# Side-chain preferences at a nanobody interface with a DUF1572 protein

The target is a DUF1572 domain-containing protein from Chengkuizengella, possibly one domain of it: MGKHYLETVIQNFEGLKSLGERAIIQVDESHINFSENENSNSVSIIVKHLHGNMKSRWEHFLEVDGESSGRNRDSEFEGSIHTKEELFSIWNEGWDFVFNAIHNLEENDLNKIITIRSQPLTVIQAIQRQVSHYSYHVGQIVYLSKLLSSSWDSLSIPKGKSKEFNKRMMNKNT

The starting binder is a 114-residue nanobody: QVQLQESGGGLVQAGGSLRLSCAASGSDIEDDVVGWYRQAPGKQREFVAISLKDKTIYAGSVKGRFTISRDNAKNTVYLQMNSLEPEDTAVYYCNVDPGFRFYWGQGTQVTVSA

Here is the predicted structure of the unmutated complex.
């Protein structure tokens, strides 16, 4: 069912955005540019990379190649973001590209062929590619944010509330 | 299911103040990320303030003028808006994130006259 698939994709992306937001709000501002060494990425760098990917893959993606000619991949991994406000703005702008694109899809679009670097794939395949990619990077953000935070609240289940959270999830047909 | 009801919007002169309220029902929001977003005509919705427990992030355009707060006993989120400017004119939306989806209010109009 293509309509149900699109609803599920929206929920998956909302979950990923939610998880990353809860992590970002908890990381200390002094640590958003921290990296262990030249081979590791800071929270800021990962957010910049996600933003560049989201813009490239989703903006006008039914009409143009998913590797945007204006994308500068190297700049996504350079420089720094100075405040959590800037970080959160970049995060939100990135997700806006994703949700704007997905909300405009109809089930008849799911089997359409698009390209990324001239390689053909269906819209379904493109969506699943990005679900995997964003899950990977959100996992990195969560790990780094928790590592670098002076205090931490659980991202998925609030501390001491697992039974209450499970009850809310089990009542999903309300 | 969390349901959100905003109130406190209206017309105010530049330099004035408003306090927005967002009453949540259906679930306790104490451990949720809560926030305020706004959308001016012809523009994308933008974040204004986000809060989780004692941690907050404010948009640069409102930092120092707006304060997000919550009263967990009343299950209510607030936005105190001081030193309002015409550029603050927008529909303001309350947002609650319990960790798996976003719940939105219907919005309340804030209009700041010169």
């Amino acid at each position: 069912m293509g309509k149900h698939y699109l609803e599920t994709v929206i929920q998956n992306f909302e979950g990923l955005k939610s998880l990353g937001e809860r992590a970002i709000i908890q990381v200390d501002e002094s640590h958003i540019n921290f990296s262990e060494n030249e081979n590791s990425n800071s929270v800021s760098i990962i957010v910049k990379h996600l933003h560049g990917n989201m813009k490239s893959r989703w903006e006008h993606f039914l009409e143009v190649d998913g590797e945007s000619s204006g994308r500068n991949r190297d700049s996504e991994f350079e420089g720094s973001i100075h405040t959590k406000e800037e970080l959160f703005s970049i995060w939100n702008e990135g997700w806006d590209f994703v949700f704007n694109a997905i909300h405009n899809l109809e089930e008849n679009d799911l089997n359409k062929i698009i390209t990324i670097r001239s390689q053909p794939l269906t819209v379904i395949q493109a969506i699943q590619r990005q679900v995997s990619h964003y899950s990977y990077h959100v996992g990195q953000i969560v790990y780094l944010s928790k590592l670098l935070s002076s205090s931490w609240d659980s991202l998925s289940i609030p501390k001491g509330k697992s039974k209450e959270f499970n009850k809310r999830m089990m009542n999903k047909n309300t | 299911q969390v349901q959100l009801q905003e109130s406190g919007g209206g017309l105010v002169q530049a330099g004035g103040s408003l306090r927005l309220s967002c009453a949540a029902s259906g679930s306790d929001i104490e451990d949720d990320v809560v926030g305020w977003y706004r959308q001016a005509p012809g523009k994308q919705r933008e974040f204004v303030a986000i809060s989780l427990k004692d941690k907050t992030i404010y948009a640069g355009s409102v930092k120092g003028r707006f304060t997000i707060s919550r009263d967990n006993a009343k299950n209510t989120v607030y936005l105190q808006m001081n030193s309002l400017e015409p550029e603050d004119t927008a529909v303001y939306y309350c947002n609650v994130d319990p960790g798996f989806r976003f719940y939105w209010g219907q919005g309340t109009q804030v209009t700041v006259s010169a």

Numbering runs sequentially along each chain, without an antibody scheme. The site centres on the target's helical stretch from Glu14 to Gln26, flanked by a hydrophobic patch at Phe88, a loop containing Asp153, and helical residues from Lys161 to Met169. All structures are predicted, and every change in binding is a model's assessment of them rather than a measurement.

Each candidate is made from the best design so far, the template. Edited residues belong to the binder, and the residues they contact belong to the target.

## The surroundings of Arg22

The first candidate combines Val33→Leu in CDR1 with Pro98→Ser in CDR3. Val33 rests on Arg22, while Pro98 grazes Arg22, Ser156 and Arg168. This variant should bind less tightly than the template. Leu33 reaches Glu21 as well as Arg22, Ser98 only brushes Arg22, and binder Lys55 loses its hydrogen bond to Ser151. Extra bulk or a looser CDR3 could be responsible.

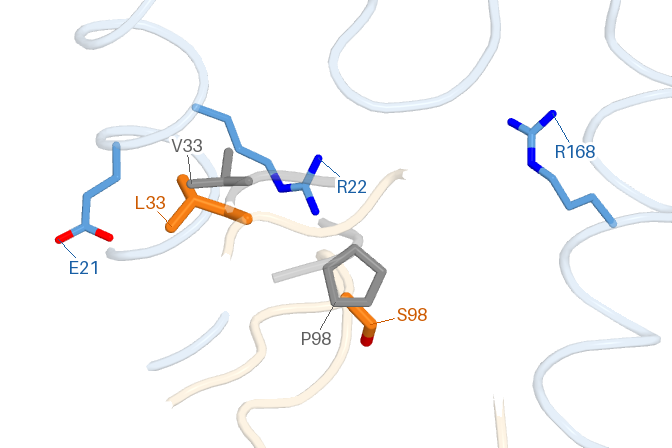
Val33→Leu and Pro98→Ser beside Glu21, Arg22 and Arg168, with old side chains gray, new ones orange and target residues blue. In every panel, a dashed line is a polar contact in that particular model; only those that persist from model to model count as bonds in the text.

Next come Asp32→Gln in CDR1 and Phe100→Leu in CDR3. Asp32 hardly meets Arg22, and Phe100 lies against Met169. Carrying both, the modelled complex appears about as stable as the template's, which is retained. Gln32 stays peripheral, Leu100 skims the helix from Gln11 to Ser18, and binder Lys53 gains a salt bridge to Asp153. The Met169 contact seems dispensable.

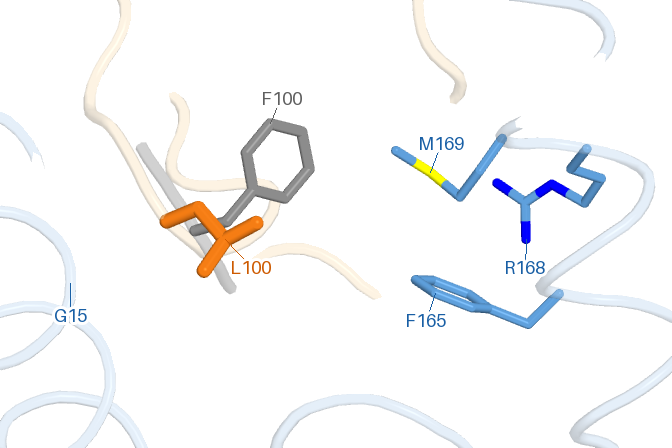
Phe100→Leu with target Gly15, Phe165, Arg168 and Met169.

## CDR2 and the Asp153 loop

Leu52→Trp replaces a CDR2 side chain that sits against Arg22, Ile25 and Gln26. The variant shows better predicted binding and becomes the template. Trp52 gives up Ile25 but keeps Arg22 and Gln26 and adds Asp153 and Leu155, so the broad indole probably helps by spanning helix and loop. In the binder's framework, Tyr37 gains a hydrogen bond to Lys17 and Phe47 reaches Asn92.

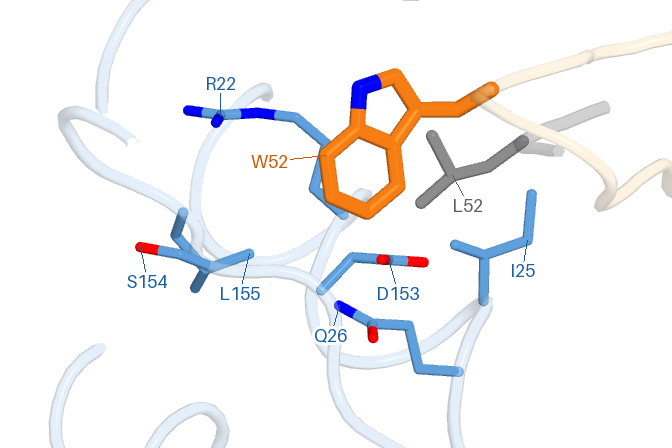
Leu52→Trp among target Arg22, Ile25, Gln26, Asp153 and Leu155.

Ser27→Thr in CDR1 is paired with Lys55→Pro in CDR2. Ser27 now contacts Lys172, while Lys55 lies along Ile25 and Gln26 and forms a salt bridge with Asp153. Here the edits sharply lower predicted binding. Thr27 has no lasting partner and Pro55 keeps only Ile25. Losing the charge pair and constraining the backbone with proline are plausible costs, although neither edit is tested alone.

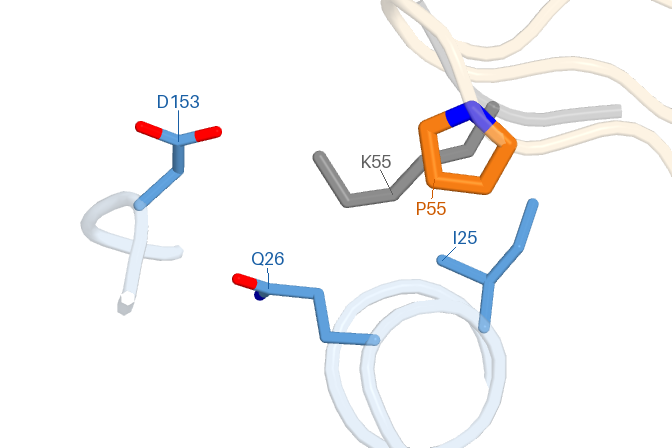
Lys55→Pro with target Ile25, Gln26 and Asp153.

Another candidate joins Asp31→Ser in CDR1 to Phe100→Trp, replacing a salt-bridge partner of Arg168 and the ring on Met169. It should bind about as well as the template, which stays in place. Trp100 preserves the Met169 contact, Ser31 finds no regular partner, and several binder contacts with Lys172 disappear. These peripheral interactions seem to contribute little.

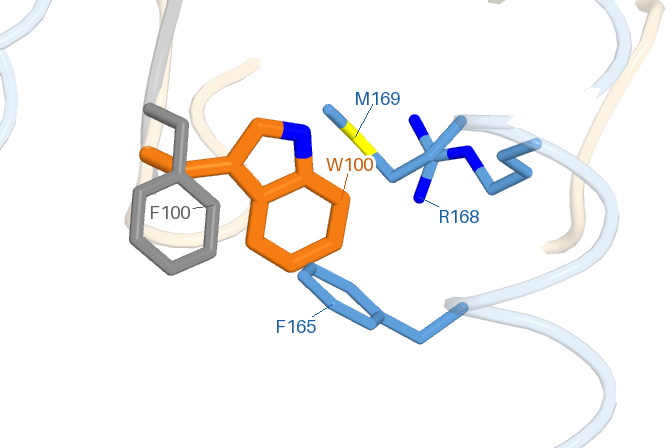
Phe100→Trp beside target Phe165, Arg168 and Met169.

The reversion Trp52→Leu comes with Gly99→Asn in CDR3. Trp52 spans the helix and the Asp153 loop, whereas Gly99 lightly touches Gly15, Ser18 and Arg22. With these edits the predicted complex appears roughly as stable, and the template keeps Trp52. The binder shifts: Leu52 meets Ile25 and Gln26, Asn99 has no stable contact, and binder Asp31 and Asp32 engage Arg22. The altered pose may compensate for the missing indole.

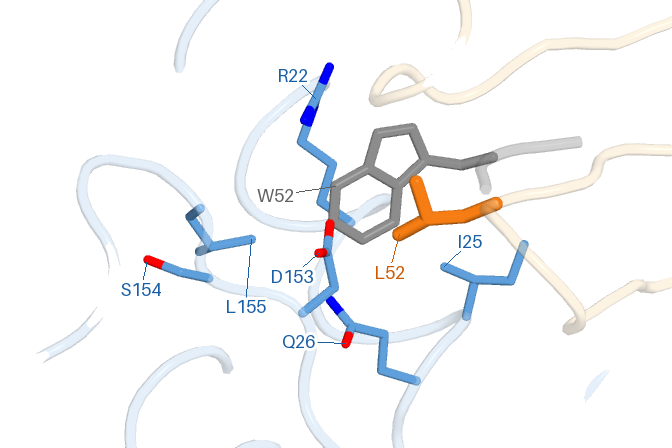
Trp52→Leu among target Arg22, Ile25, Gln26, Asp153 and Leu155.

## CDR3 and its neighbours along the Ser18 helix

Asp97→Ile and Pro98→Ala alter adjacent CDR3 positions. Asp97 hydrogen-bonds to Ser18, despite lying near the like-charged Glu21, and Pro98 leans on Lys172. The variant shows much poorer predicted binding. Ile97 touches Ser18 but its side chain cannot hydrogen-bond, Ala98 makes no consistent contact, and binder Phe100 leaves Met169. The polar bond, the proline's rigidity or both may outweigh any relief of charge repulsion.

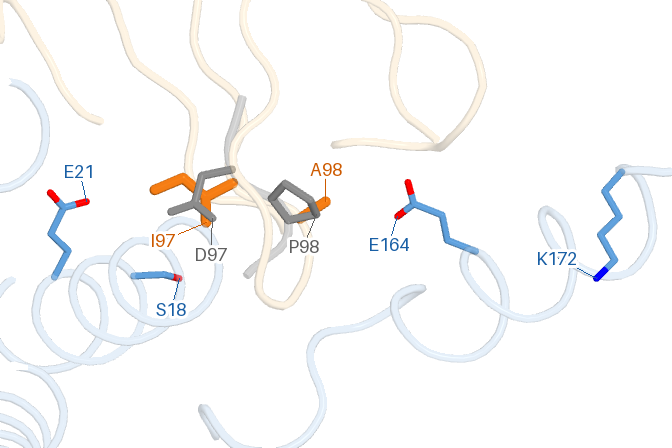
Asp97→Ile and Pro98→Ala with target Ser18, Glu21, Glu164 and Lys172.

Thr56→Ile in CDR2 accompanies Phe100→Arg. Thr56 just grazes Ile25, and Phe100 rests on Met169. Here the pair raises predicted binding, and both edits enter the template. Ile56 remains marginal, and Arg100 only brushes Gln11, Glu14 and Gly15. The gains lie in the framework, where binder Tyr37 hydrogen-bonds to Asn92 and Gln44 meets Phe97. The edited residues' own contacts do not explain the improvement.

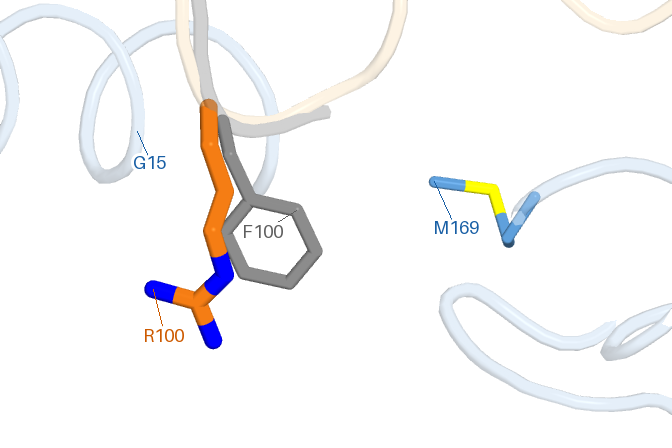
Phe100→Arg with target Gly15 and Met169.

Asp32→Glu lengthens a CDR1 residue that currently has no steady partner. The variant should bind less tightly than the template. Glu32 forms a salt bridge with Lys172, but binder Trp52 loses Leu155. An exposed charge pair may be worth less than the packing it displaces.

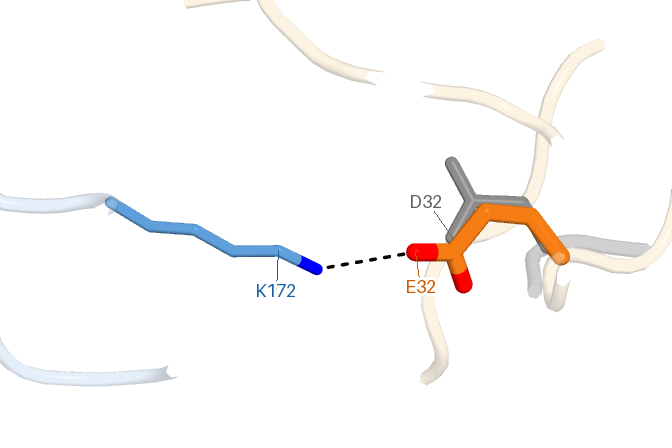
Asp32→Glu beside target Lys172.

Gly99→Arg places a long, charged side chain where glycine skims Gly15, Ser18 and Arg22. Carrying it, the modelled complex appears less stable than the template's. Arg99 lies against Arg22 and Ser156 and hydrogen-bonds to the Leu155 backbone, while binder Ile50 loses Phe88. Bringing two positive charges together probably offsets the added contacts.

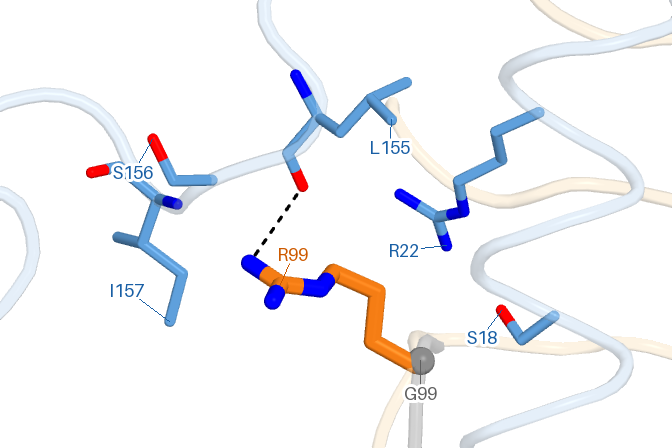
Gly99→Arg among target Ser18, Arg22, Leu155, Ser156 and Ile157.

## The flanks at Phe88 and Lys161

Asp54→Asn and Ile57→Lys both fall in CDR2. Asp54 sits close to the similarly charged Asp153, and Ile57 nestles against Lys84 and Phe88. This candidate shows far poorer predicted binding. No reliable pose emerges, so its contacts are unknown. A positive charge on a hydrophobic patch beside Lys84 is a plausible cause, though the Asn54 edit cannot be excluded.

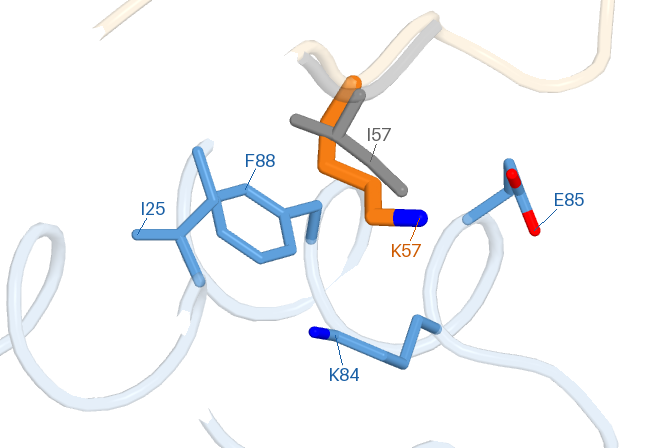
Ile57→Lys with target Ile25, Lys84, Glu85 and Phe88.

Ser27→Arg and Asp28→Leu change a largely unengaged part of CDR1: Ser27 only grazes Lys172, and Asp28 has no persistent contact. Here the edits raise predicted binding and are carried into the template. Arg27 lies against Lys161, and Leu28 packs against Lys161, Glu164 and Phe165, with a backbone-to-backbone hydrogen bond to Lys161. Binder Ser25, Gly26 and Glu30 also engage Phe165, Ser162 and Arg168, respectively. Leucine plausibly suits this partly nonpolar surface better than aspartate, but the credit belongs to the pair.

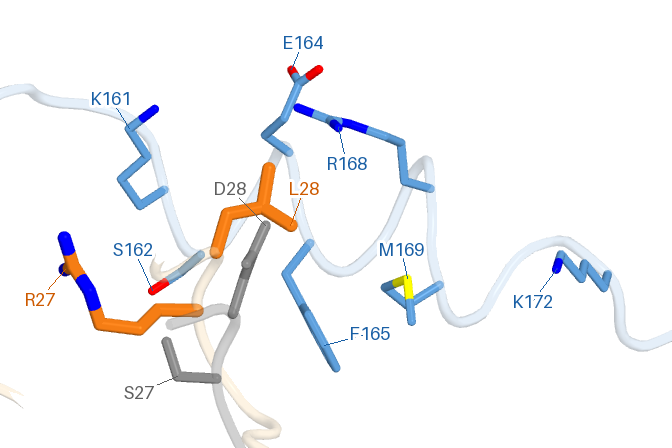
Ser27→Arg and Asp28→Leu along target Lys161, Ser162, Glu164, Phe165 and Arg168.

Gly99→Asn returns on its own, with the glycine now lightly touching Gly15, Ser18, Arg22 and Ile157. The variant should bind much less tightly than the template. Asn99 merely brushes Ser18, Arg22 and Leu155, and although binder Asp97 gains bonds to Arg22, Arg27 and Leu28 lose their hold on Lys161. A side chain here may disturb this particular pose, since asparagine was tolerated earlier alongside Leu52, when the binder shifted.

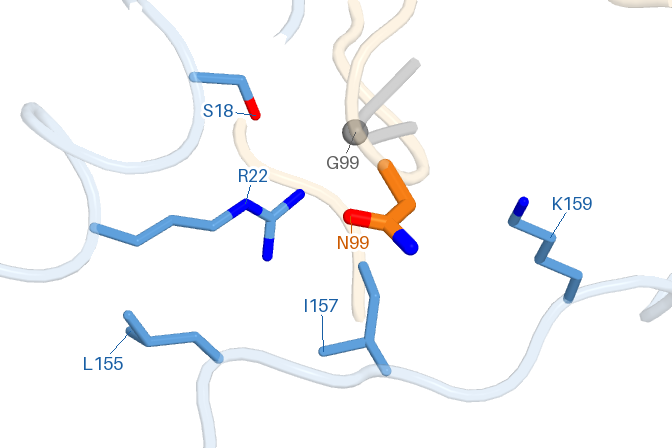
Gly99→Asn among target Ser18, Arg22, Leu155, Ile157 and Lys159.

Val33→Asp is combined with Arg101→Asn in CDR3. Val33 rests on Arg22 and Arg101 on Gln11. With both edits the predicted complex appears far less stable than the template's, and the binder cannot be placed with confidence. Aspartate might seem a natural partner for Arg22, but burying its charge could be costly, and the loss of Arg101 may also contribute.

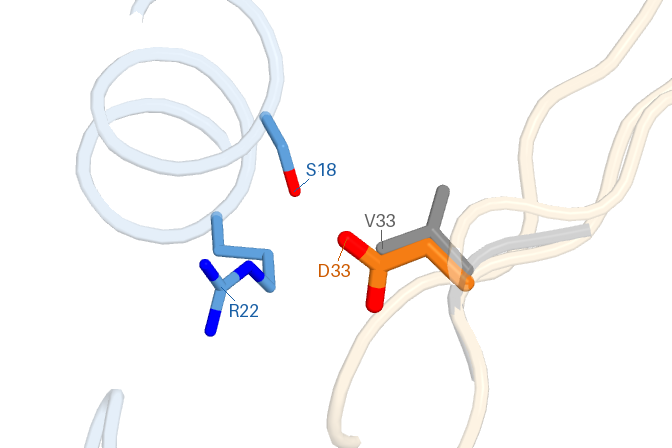
Val33→Asp, laid onto the template's pose, with target Ser18 and Arg22.

Gly26→Arg in CDR1 comes with Ile57→Phe. The Gly26 backbone hydrogen-bonds to Ser162, and Ile57 contacts Lys84, Glu85 and Phe88. The variant shows much poorer predicted binding. Phe57 keeps Lys84 and Phe88 and trades Glu85 for Ile25. Arg26 has no steady partner, and key CDR1 contacts with Lys161 and Phe165 are lost, despite new bonds from binder Asp31 to Arg22. Either a disturbed CDR1 backbone or an oversized ring could unseat the loop.

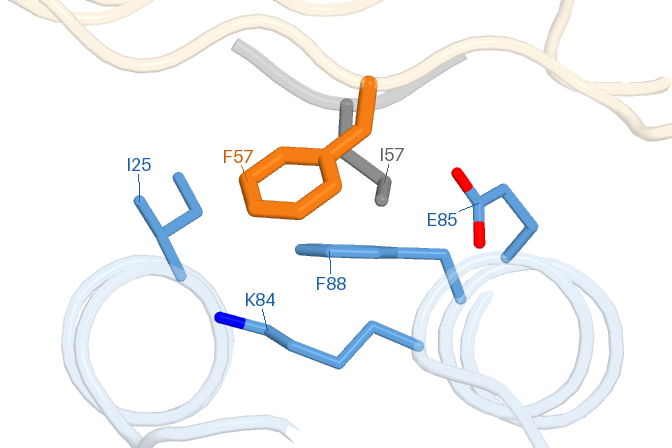
Ile57→Phe with target Ile25, Lys84, Glu85 and Phe88.

## What the target asks of a binder

The best design carries Ser27→Arg, Asp28→Leu, Leu52→Trp, Thr56→Ile and Phe100→Arg. It is predicted to bind far better than the starting nanobody, through a confidently modelled interface.

Its sequence is: QVQLQESGGGLVQAGGSLRLSCAASGRLIEDDVVGWYRQAPGKQREFVAISWKDKIIYAGSVKGRFTISRDNAKNTVYLQMNSLEPEDTAVYYCNVDPGRRFYWGQGTQVTVSA

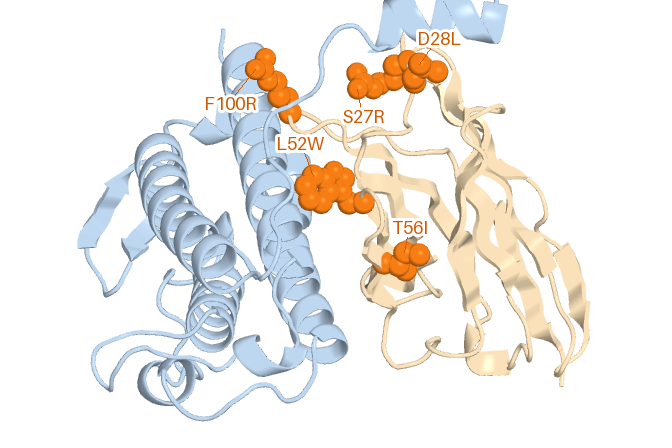
The final complex, with the target pale blue, the binder pale orange and side chains that differ from the start as orange spheres.

The predictions favor a binder that covers the central helix and holds both flanks. In CDR1, they favor Arg27 with a hydrophobic Leu28 against the target's Lys161–Phe165 surface, supported by Gly26. In CDR2, they favor a large aromatic at 52 bridging target Arg22 and Leu155, a lysine at 55 paired with Asp153, and an aliphatic residue at 57 on Phe88. Centrally, they favor a compact Val33 on target Arg22, Asp97 hydrogen-bonding to Ser18, and Pro98 followed by Gly99. Binder Tyr37, Phe47 and Phe102 extend the interface but were never varied, while position 100 accepts several side chains. Most of these preferences rest on paired edits and remain tentative.

The models disfavor side chains at 99 in the final pose, particularly a positive one beside target Arg22, and combinations that put charge at 33 or 57 or proline at 55. They also discourage gaining a salt bridge at the cost of established packing on target Leu155 or Lys161.